Biochemist: The target is a lipoyl-binding domain-containing protein from the PVC group, possibly just one domain of it: MKLKMKMPDLSANEAEIEVVRWLIEPGQAVKRGQPLVEVQTDKAVVEVEALATGVLVEHCVAPGAVVTVGQAIAVLEIAELP

The starting binder is a nanobody, numbered sequentially along its chain: QVQLVESGGGLVQAGGSLRLSCAASGSISSRNIMGWYRQAPGKQRELVAAISNGGSTAYADSVKGRFTISRDNAKNTVYLQMNSLKPGDTAVYYCNLFETRGADEYDYWGQGTQVTVSS

The predicted pose of the binder on its target:
Amino acid sequence: MKLKMKMPDLSANEAEIEVVRWLIEPGQAVKRGQPLVEVQTDKAVVEVEALATGVLVEHCVAPGAVVTVGQAIAVLEIAELP
Amino acid sequence: QVQLVESGGGLVQAGGSLRLSCAASGSISSRNIMGWYRQAPGKQRELVAAISNGGSTAYADSVKGRFTISRDNAKNTVYLQMNSLKPGDTAVYYCNLFETRGADEYDYWGQGTQVTVSS
Repeated sequence: MKLKMKMPDLSANEAEIEVVRWLIEPGQAVKRGQPLVEVQTDKAVVEVEALATGVLVEHCVAPGAVVTVGQAIAVLEIAELP
Repeated sequence: QVQLVESGGGLVQAGGSLRLSCAASGSISSRNIMGWYRQAPGKQRELVAAISNGGSTAYADSVKGRFTISRDNAKNTVYLQMNSLKPGDTAVYYCNLFETRGADEYDYWGQGTQVTVSS
């Protein structure tokens, strides 16, 4: 099944969130809790982690993109649980 | 040991709304992910939505735009606001907490709460 990950609210206000770099490429396996992407806020560079174990399918945003809270950033393909 | 207590399930007409709650009792690490899974009769359990301690969210395609996951870290409580409910959303909904403590991983499950959507 596909799981769409969204940009968290990493800033106190209307601060821009910029995608710095992807740490995992499409087609690669990911484990729940594993960092996927670095983003820059007005305060720091922050890692956004995988919320489920599976395979990264898609980068929804490119490095250098300015993104908003709640914007889709990644798609994971995950297995159903027993 | 962590215990998860779910509430908010029930019977609702199609198009209606429900809000599920799940409180975690006990001590949990700051490295945790909470979420909601569901299992309909004759189907496998599937992830509905997940939220990290830092507020990152993810949704299954089947519920995006209709369901919203949120959490209150002061209460260690996760919520699922379910809007525009359809009969196909009928399932037992399970709260999940995944946490890491150093190299160790822990996975906790609630007992489940029934959601039934009538036409």

How does it sit?

Structural biologist: The structures and binding outcomes here are all predictions, with no measurements behind them. The binder's CDR2 runs alongside a target strand, with Thr57 and Tyr59 making backbone hydrogen bonds to target Lys6 and Lys4. Binder Ile33, Ala50 and Ala58 meet target Leu51, while CDR3 gathers around target Arg32. The framework reaches target Leu3, Ile78 and Leu81.

Biochemist: Binder Phe98 lies against target Arg32. What does Phe98Arg do?

Structural biologist: It scores far below the start, with no reliable binding pose. Replacing a ring with a positive charge beside another arginine probably causes repulsion.

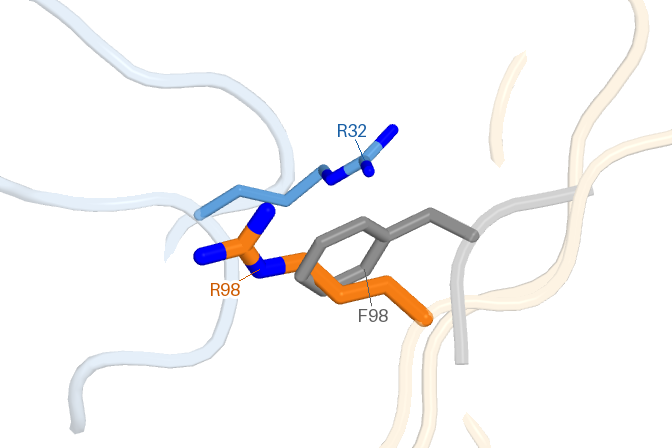
Phe98Arg beside target Arg32, with the old side chain gray, the new one orange and target residues blue. Here and below, any dashes link polar atoms that lie close in one sampled model; the text counts only contacts that most of the models share.

Biochemist: And Phe98Tyr, at that same contact?

Structural biologist: A predicted gain, making this the working design. Tyrosine still rests against Arg32, and its ring may suit the positive charge better, though no new contact explains the difference.

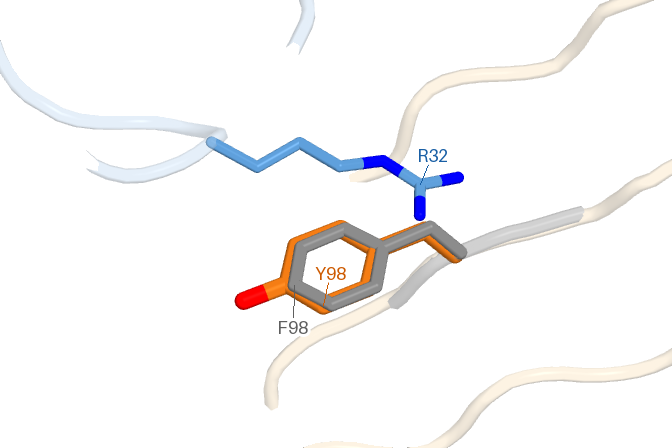
Phe98Tyr with target Arg32.

Biochemist: What about Arg31Leu/Tyr59Gly/Glu105Tyr? Binder Arg31 has no lasting contact, Tyr59 meets target Lys4 and Lys6, and Glu105 forms a salt bridge with target Lys31.

Structural biologist: That is a poorer predicted binder than the working design. Gly59 keeps the backbone bond, but the Lys6 packing and the salt bridge disappear. Either loss might matter, despite new framework contacts with target Met1 and Lys2.

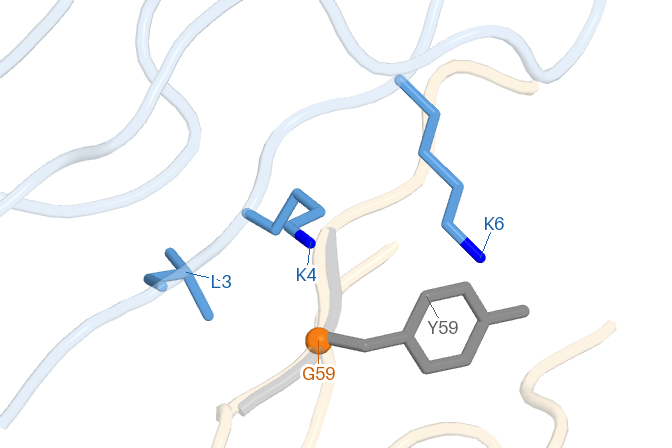
Tyr59Gly with target Leu3, Lys4 and Lys6.

Biochemist: Binder Ala58 sits among target Leu3, Met5 and Leu51. How does Ala58Met fare?

Structural biologist: It is inferior by the score. Methionine loses Met5, and other contacts go too, including binder Ala50 with target Leu51. The longer chain probably wedges the surfaces apart.

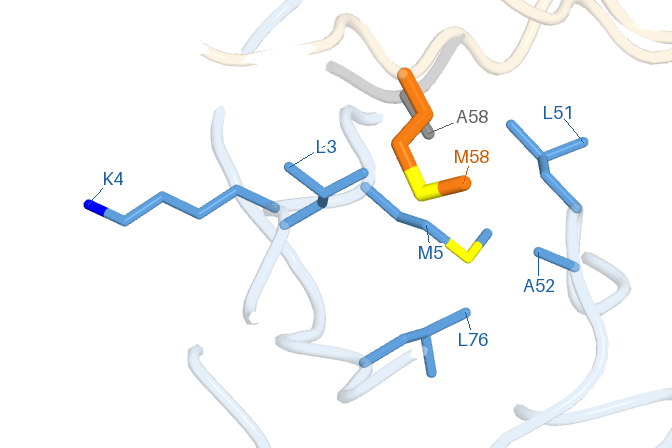
Ala58Met among target Leu3, Met5 and Leu51.

Biochemist: Suppose we take Tyr59Ser alone, where the backbone bonds to target Lys4 and the ring touches Lys6?

Structural biologist: It scores about level, so Tyr59 stays. Serine keeps the backbone bond without the Lys6 packing, suggesting the ring is dispensable.

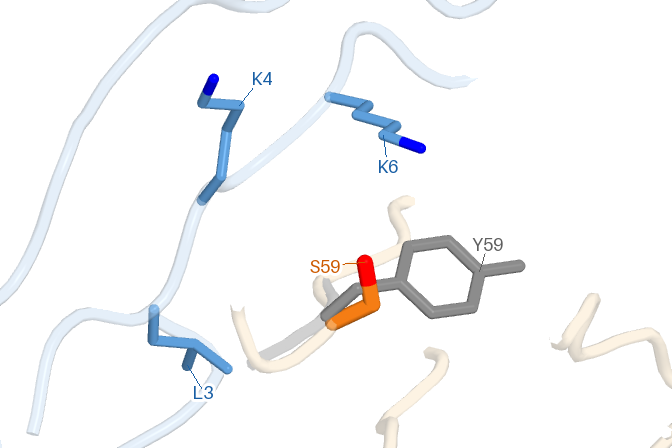
Tyr59Ser with target Lys4 and Lys6.

Biochemist: Binder Ser56 touches target Pro8. What happens with Ser56Thr?

Structural biologist: A large predicted gain, and it becomes the working design. Threonine keeps Pro8 and also reaches target Val48 and Leu51. Its extra methyl group probably fills a small hydrophobic hollow.

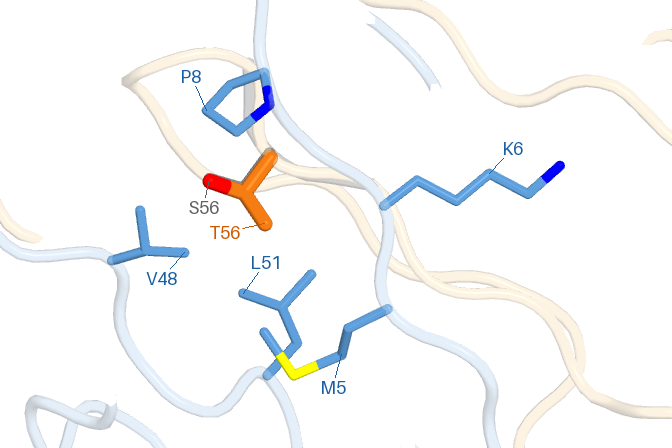
Ser56Thr with target Pro8, Val48 and Leu51.

Biochemist: And Tyr59Trp, again beside target Lys4 and Lys6?

Structural biologist: It scores far below the working design. Tryptophan keeps both interactions, and binder Glu105 picks up a salt bridge with target Lys31, so the contacts don't explain the drop.

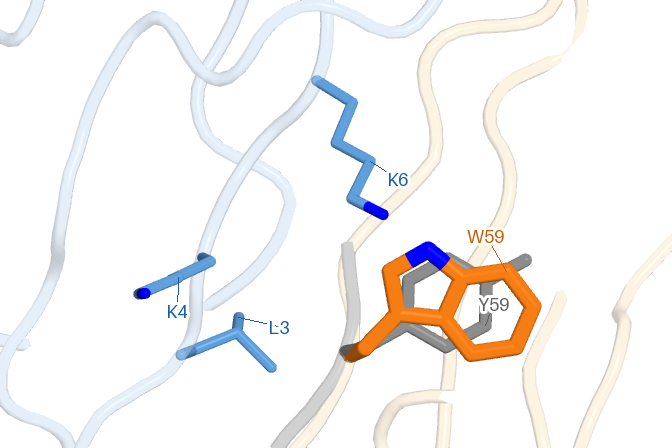
Tyr59Trp with target Lys4 and Lys6.

Biochemist: Consider Ile51Gln/Tyr98Lys/Asp107Glu. Binder Ile51 grazes target Leu51, while Tyr98 lies against target Arg32 and Asp107 forms a salt bridge with it.

Structural biologist: This is a much poorer predicted binder, without a dependable pose. Lys98 may repeat the charge conflict suspected for arginine, but the other swaps could contribute.

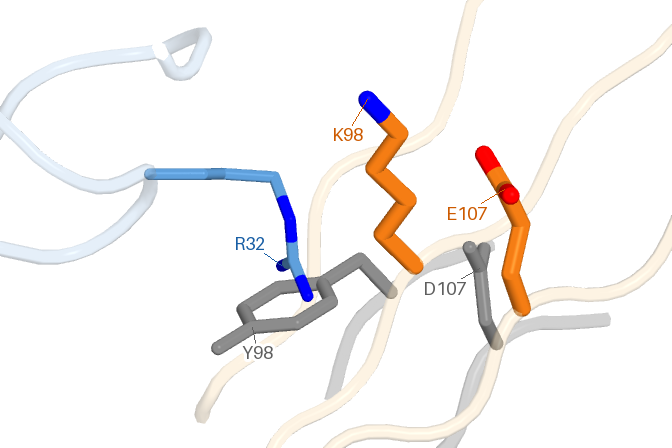
Tyr98Lys and Asp107Glu around target Arg32.

Biochemist: Binder Ala50 rests against target Leu51. What of Ala50Glu?

Structural biologist: The predicted loss is large, and the complex has no convincing arrangement. A bigger, charged group probably fits badly against that leucine, where it would have to shed water.

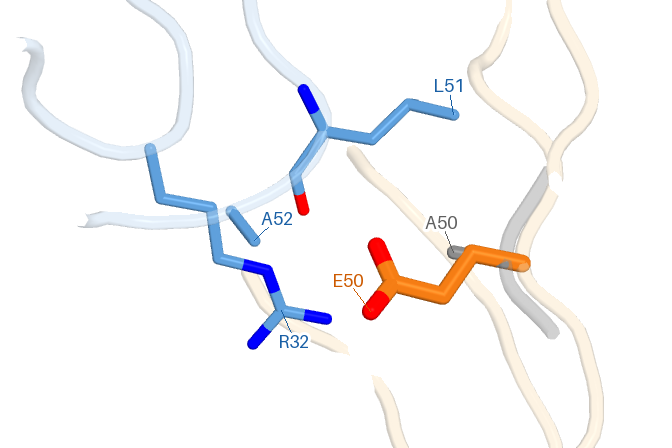
Ala50Glu near target Arg32, Leu51 and Ala52.

Biochemist: Binder Ser52 only brushes target Leu51. How about Ser52Trp?

Structural biologist: It is far inferior by the score, and its placement becomes uncertain. A light contact need not mean spare room, and the bulky ring probably cannot fit.

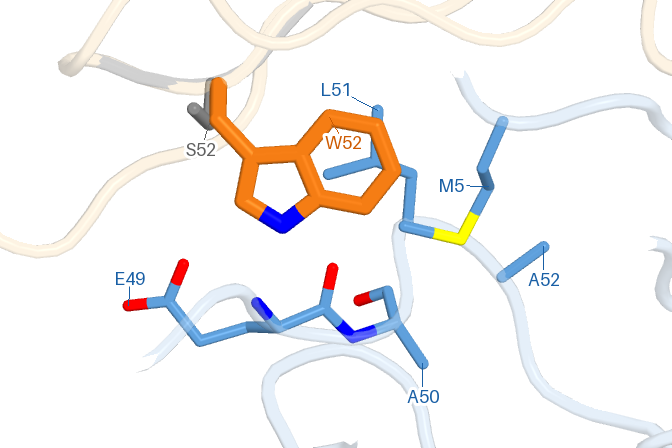
Ser52Trp laid onto the earlier design's pose, near target Glu49, Ala50 and Leu51.

Biochemist: What about Gly54Ser/Thr56Ser/Tyr98Phe? Binder Gly54 skims target Pro8 and Leu10, Thr56 meets Pro8, Val48 and Leu51, and Tyr98 meets Arg32.

Structural biologist: It scores far below the working design. Ser56 hydrogen-bonds to the target's Lys6 backbone but loses Val48 and Leu51. Phe98 keeps Arg32, and Ser54 skims Pro8 and Asp9. Undoing the earlier gains probably accounts for much of the loss, leaving Ser54's effect unknown.

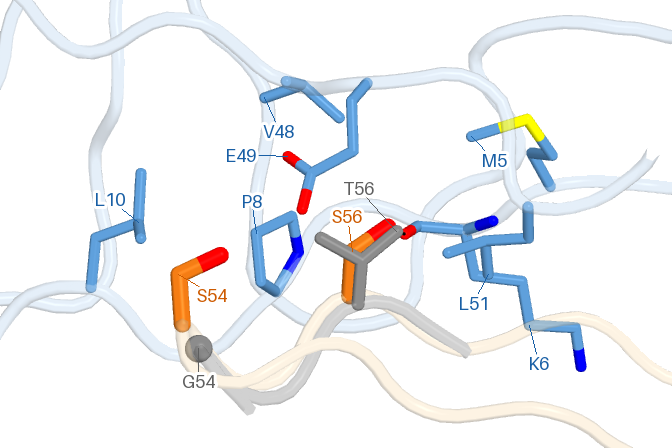
Thr56Ser and Gly54Ser near target Lys6, Pro8, Val48 and Leu51.

Biochemist: And Arg31Lys/Thr57Gln/Tyr98Trp? Binder Arg31 has no persistent partner, Thr57 bonds backbone to backbone with target Lys6, and Tyr98 lies against target Arg32.

Structural biologist: This is a better predicted binder, and all three swaps enter the working design. Binder Lys31 remains unengaged, Gln57 keeps the backbone bond, and Trp98 covers target Gly33 as well as Arg32. The broader ring may help, but its effect isn't isolated.

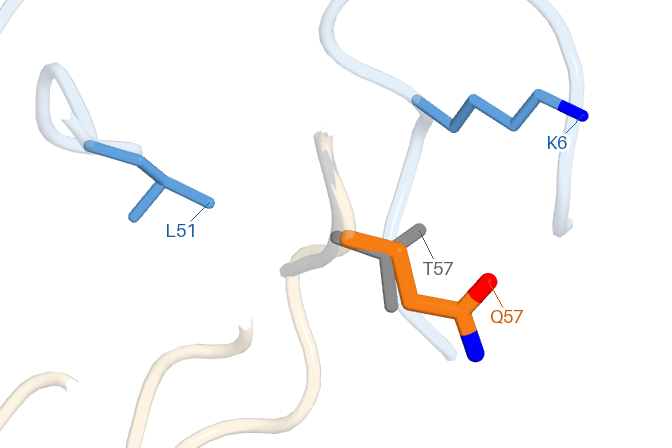
Thr57Gln with target Lys6 and Leu51.

Biochemist: Binder Ser30 makes no regular contact. What does Ser30Thr do?

Structural biologist: The score hardly moves, and serine stays. Threonine finds no partner either, so its methyl presumably has nothing to fill.

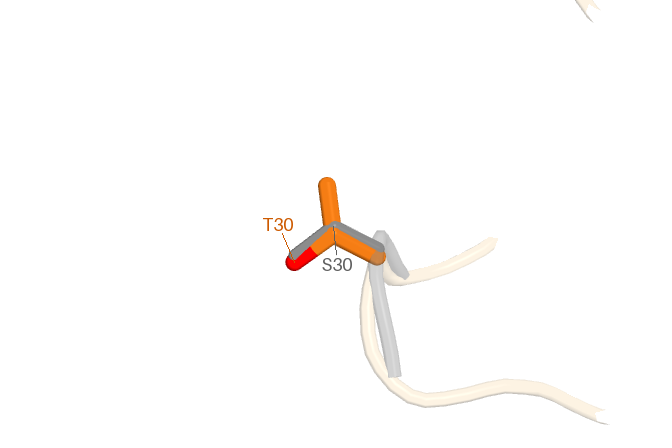
Ser30Thr, with no target residue close enough to draw.

Biochemist: And Thr100Lys, at a CDR3 position without a lasting contact?

Structural biologist: It is about even by the score and isn't kept. Lysine also stays clear of the target, which probably makes its charge unimportant.

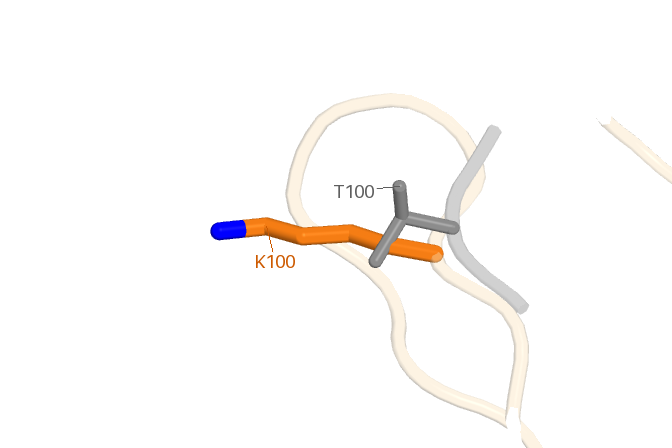
Thr100Lys, with no target residue near enough to show.

Biochemist: Take Gly55Val/Ala58Met/Trp98Tyr. Binder Gly55 grazes target Pro8, Ala58 meets Leu3, Met5 and Leu51, and Trp98 covers Arg32 and Gly33.

Structural biologist: A large predicted loss, with no trustworthy pose. Met58 was already unfavorable alone, and valine might strain the loop, but the blame can't be divided.

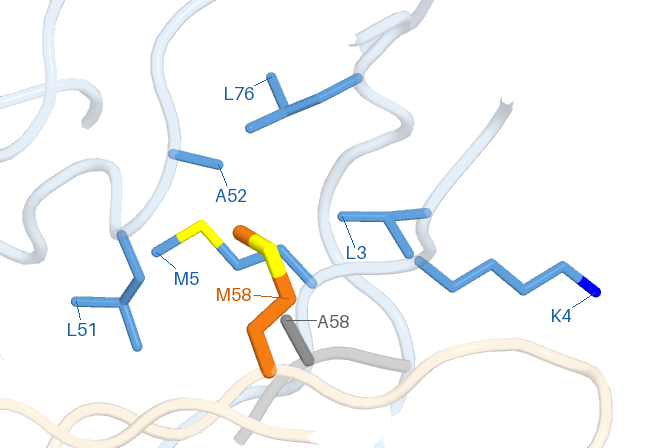
Ala58Met beside target Leu3, Met5 and Leu51.

Biochemist: How does Ser52Leu/Gly54Leu/Asn96Gly fare? Binder Ser52 brushes target Leu51, Gly54 skims Pro8, Asp9 and Leu10, and Asn96 hydrogen-bonds to Arg32.

Structural biologist: It scores far below the working design. Leu52 presses against target Glu49 and Leu51, Leu54 only grazes Asp9, and the Arg32 hydrogen bond vanishes. Binder Lys31 gains target Gly33, and binder Leu47 gains Met1. Crowding in CDR2 or the lost bond could outweigh those additions.

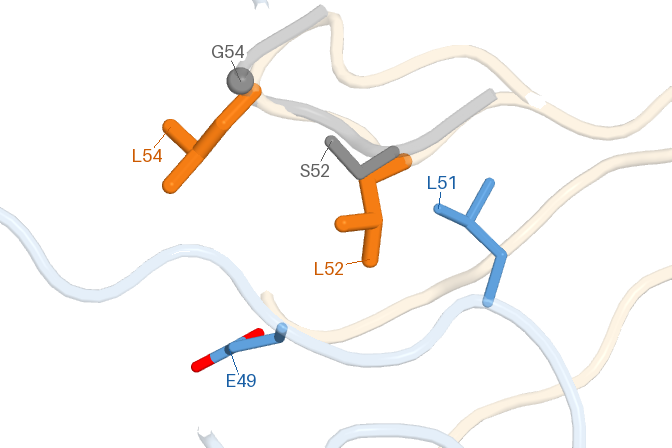
Ser52Leu and Gly54Leu near target Glu49 and Leu51.

Biochemist: What about Ala50Leu, where the alanine touches target Leu51?

Structural biologist: It is a poorer predicted binder. Leucine keeps that contact, and binder Leu47 gains target Met1. However, binder Ala58 loses Leu51, and hydrogen bonds from binder Asp61 to target Lys2 and from Asn96 to Arg32 disappear. The extra bulk probably shifts the interface.

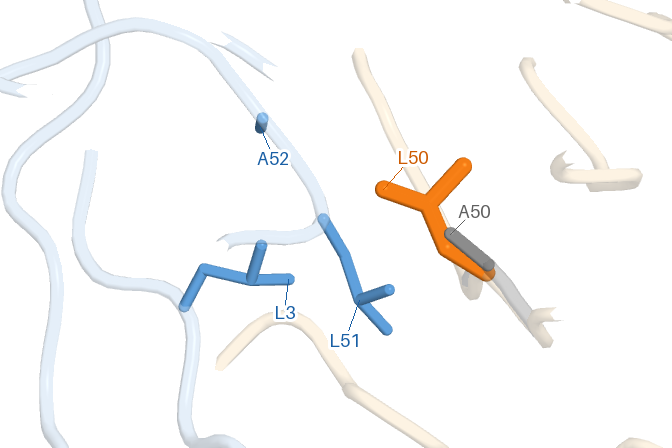
Ala50Leu with target Leu3, Leu51 and Ala52.

Biochemist: And Ala50Pro, facing the same leucine?

Structural biologist: It too is inferior by the score. Proline touches Leu51, and binder Thr56 gains target Met5, but Ala58 loses Met5 and Leu51, and binder Tyr37 loses target Leu81. The rigid ring may distort the binder's strand.

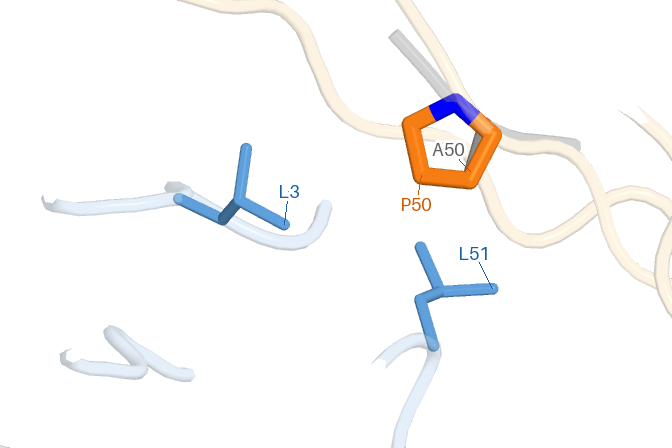
Ala50Pro with target Leu3 and Leu51.

Biochemist: Binder Ala103 has no consistent partner. What happens with Ala103Ser?

Structural biologist: Essentially no predicted change, so alanine stays. Serine forms no lasting contact either, suggesting this position lies outside the interface.

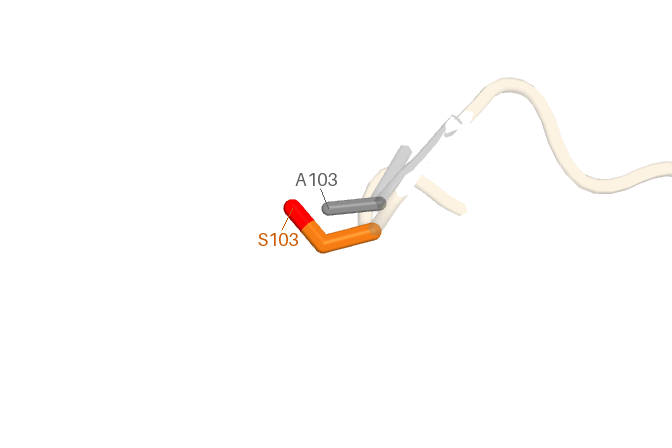
Ala103Ser, with no target residue within drawing range.

Biochemist: Which design comes out on top?

Structural biologist: The one carrying Arg31Lys/Ser56Thr/Thr57Gln/Phe98Trp, which scores far above the start and has a confidently predicted interface: QVQLVESGGGLVQAGGSLRLSCAASGSISSKNIMGWYRQAPGKQRELVAAISNGGTQAYADSVKGRFTISRDNAKNTVYLQMNSLKPGDTAVYYCNLWETRGADEYDYWGQGTQVTVSS

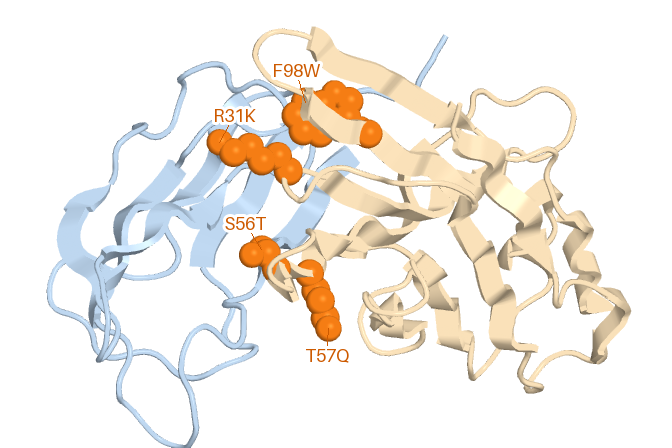
The final complex, with the target pale blue, the binder pale orange and side chains that differ from the start as orange spheres.

Biochemist: So what does this target want from a binder?

Structural biologist: The predictions favor a close fit around target Leu51. Threonine at binder position 56 reaches that leucine along with Pro8 and Val48, and gives the clearest gain from a single swap. Alanine suits positions 50 and 58, where every larger replacement tried scores lower, and position 52 appears to need a small side chain too.

At target Arg32, they favor an aromatic residue at binder position 98: tyrosine over phenylalanine, or tryptophan in the combination tried. The top design also keeps Asn96's hydrogen bond and Asp107's salt bridge there.

Binder positions 57, 59 and 61 pair through their backbones with target Lys6, Lys4 and Lys2, and position 59 accepts serine or tyrosine. Framework residues Tyr37, Arg45 and Trp109 hold target Leu81, while Leu47 covers Leu3 and Ile78. The swaps tried at binder positions 30, 100 and 103 make little difference.

The predictions argue against a positive charge at 98, glutamate or proline at 50, tryptophan at 59, and added bulk at 50, 52 or 58.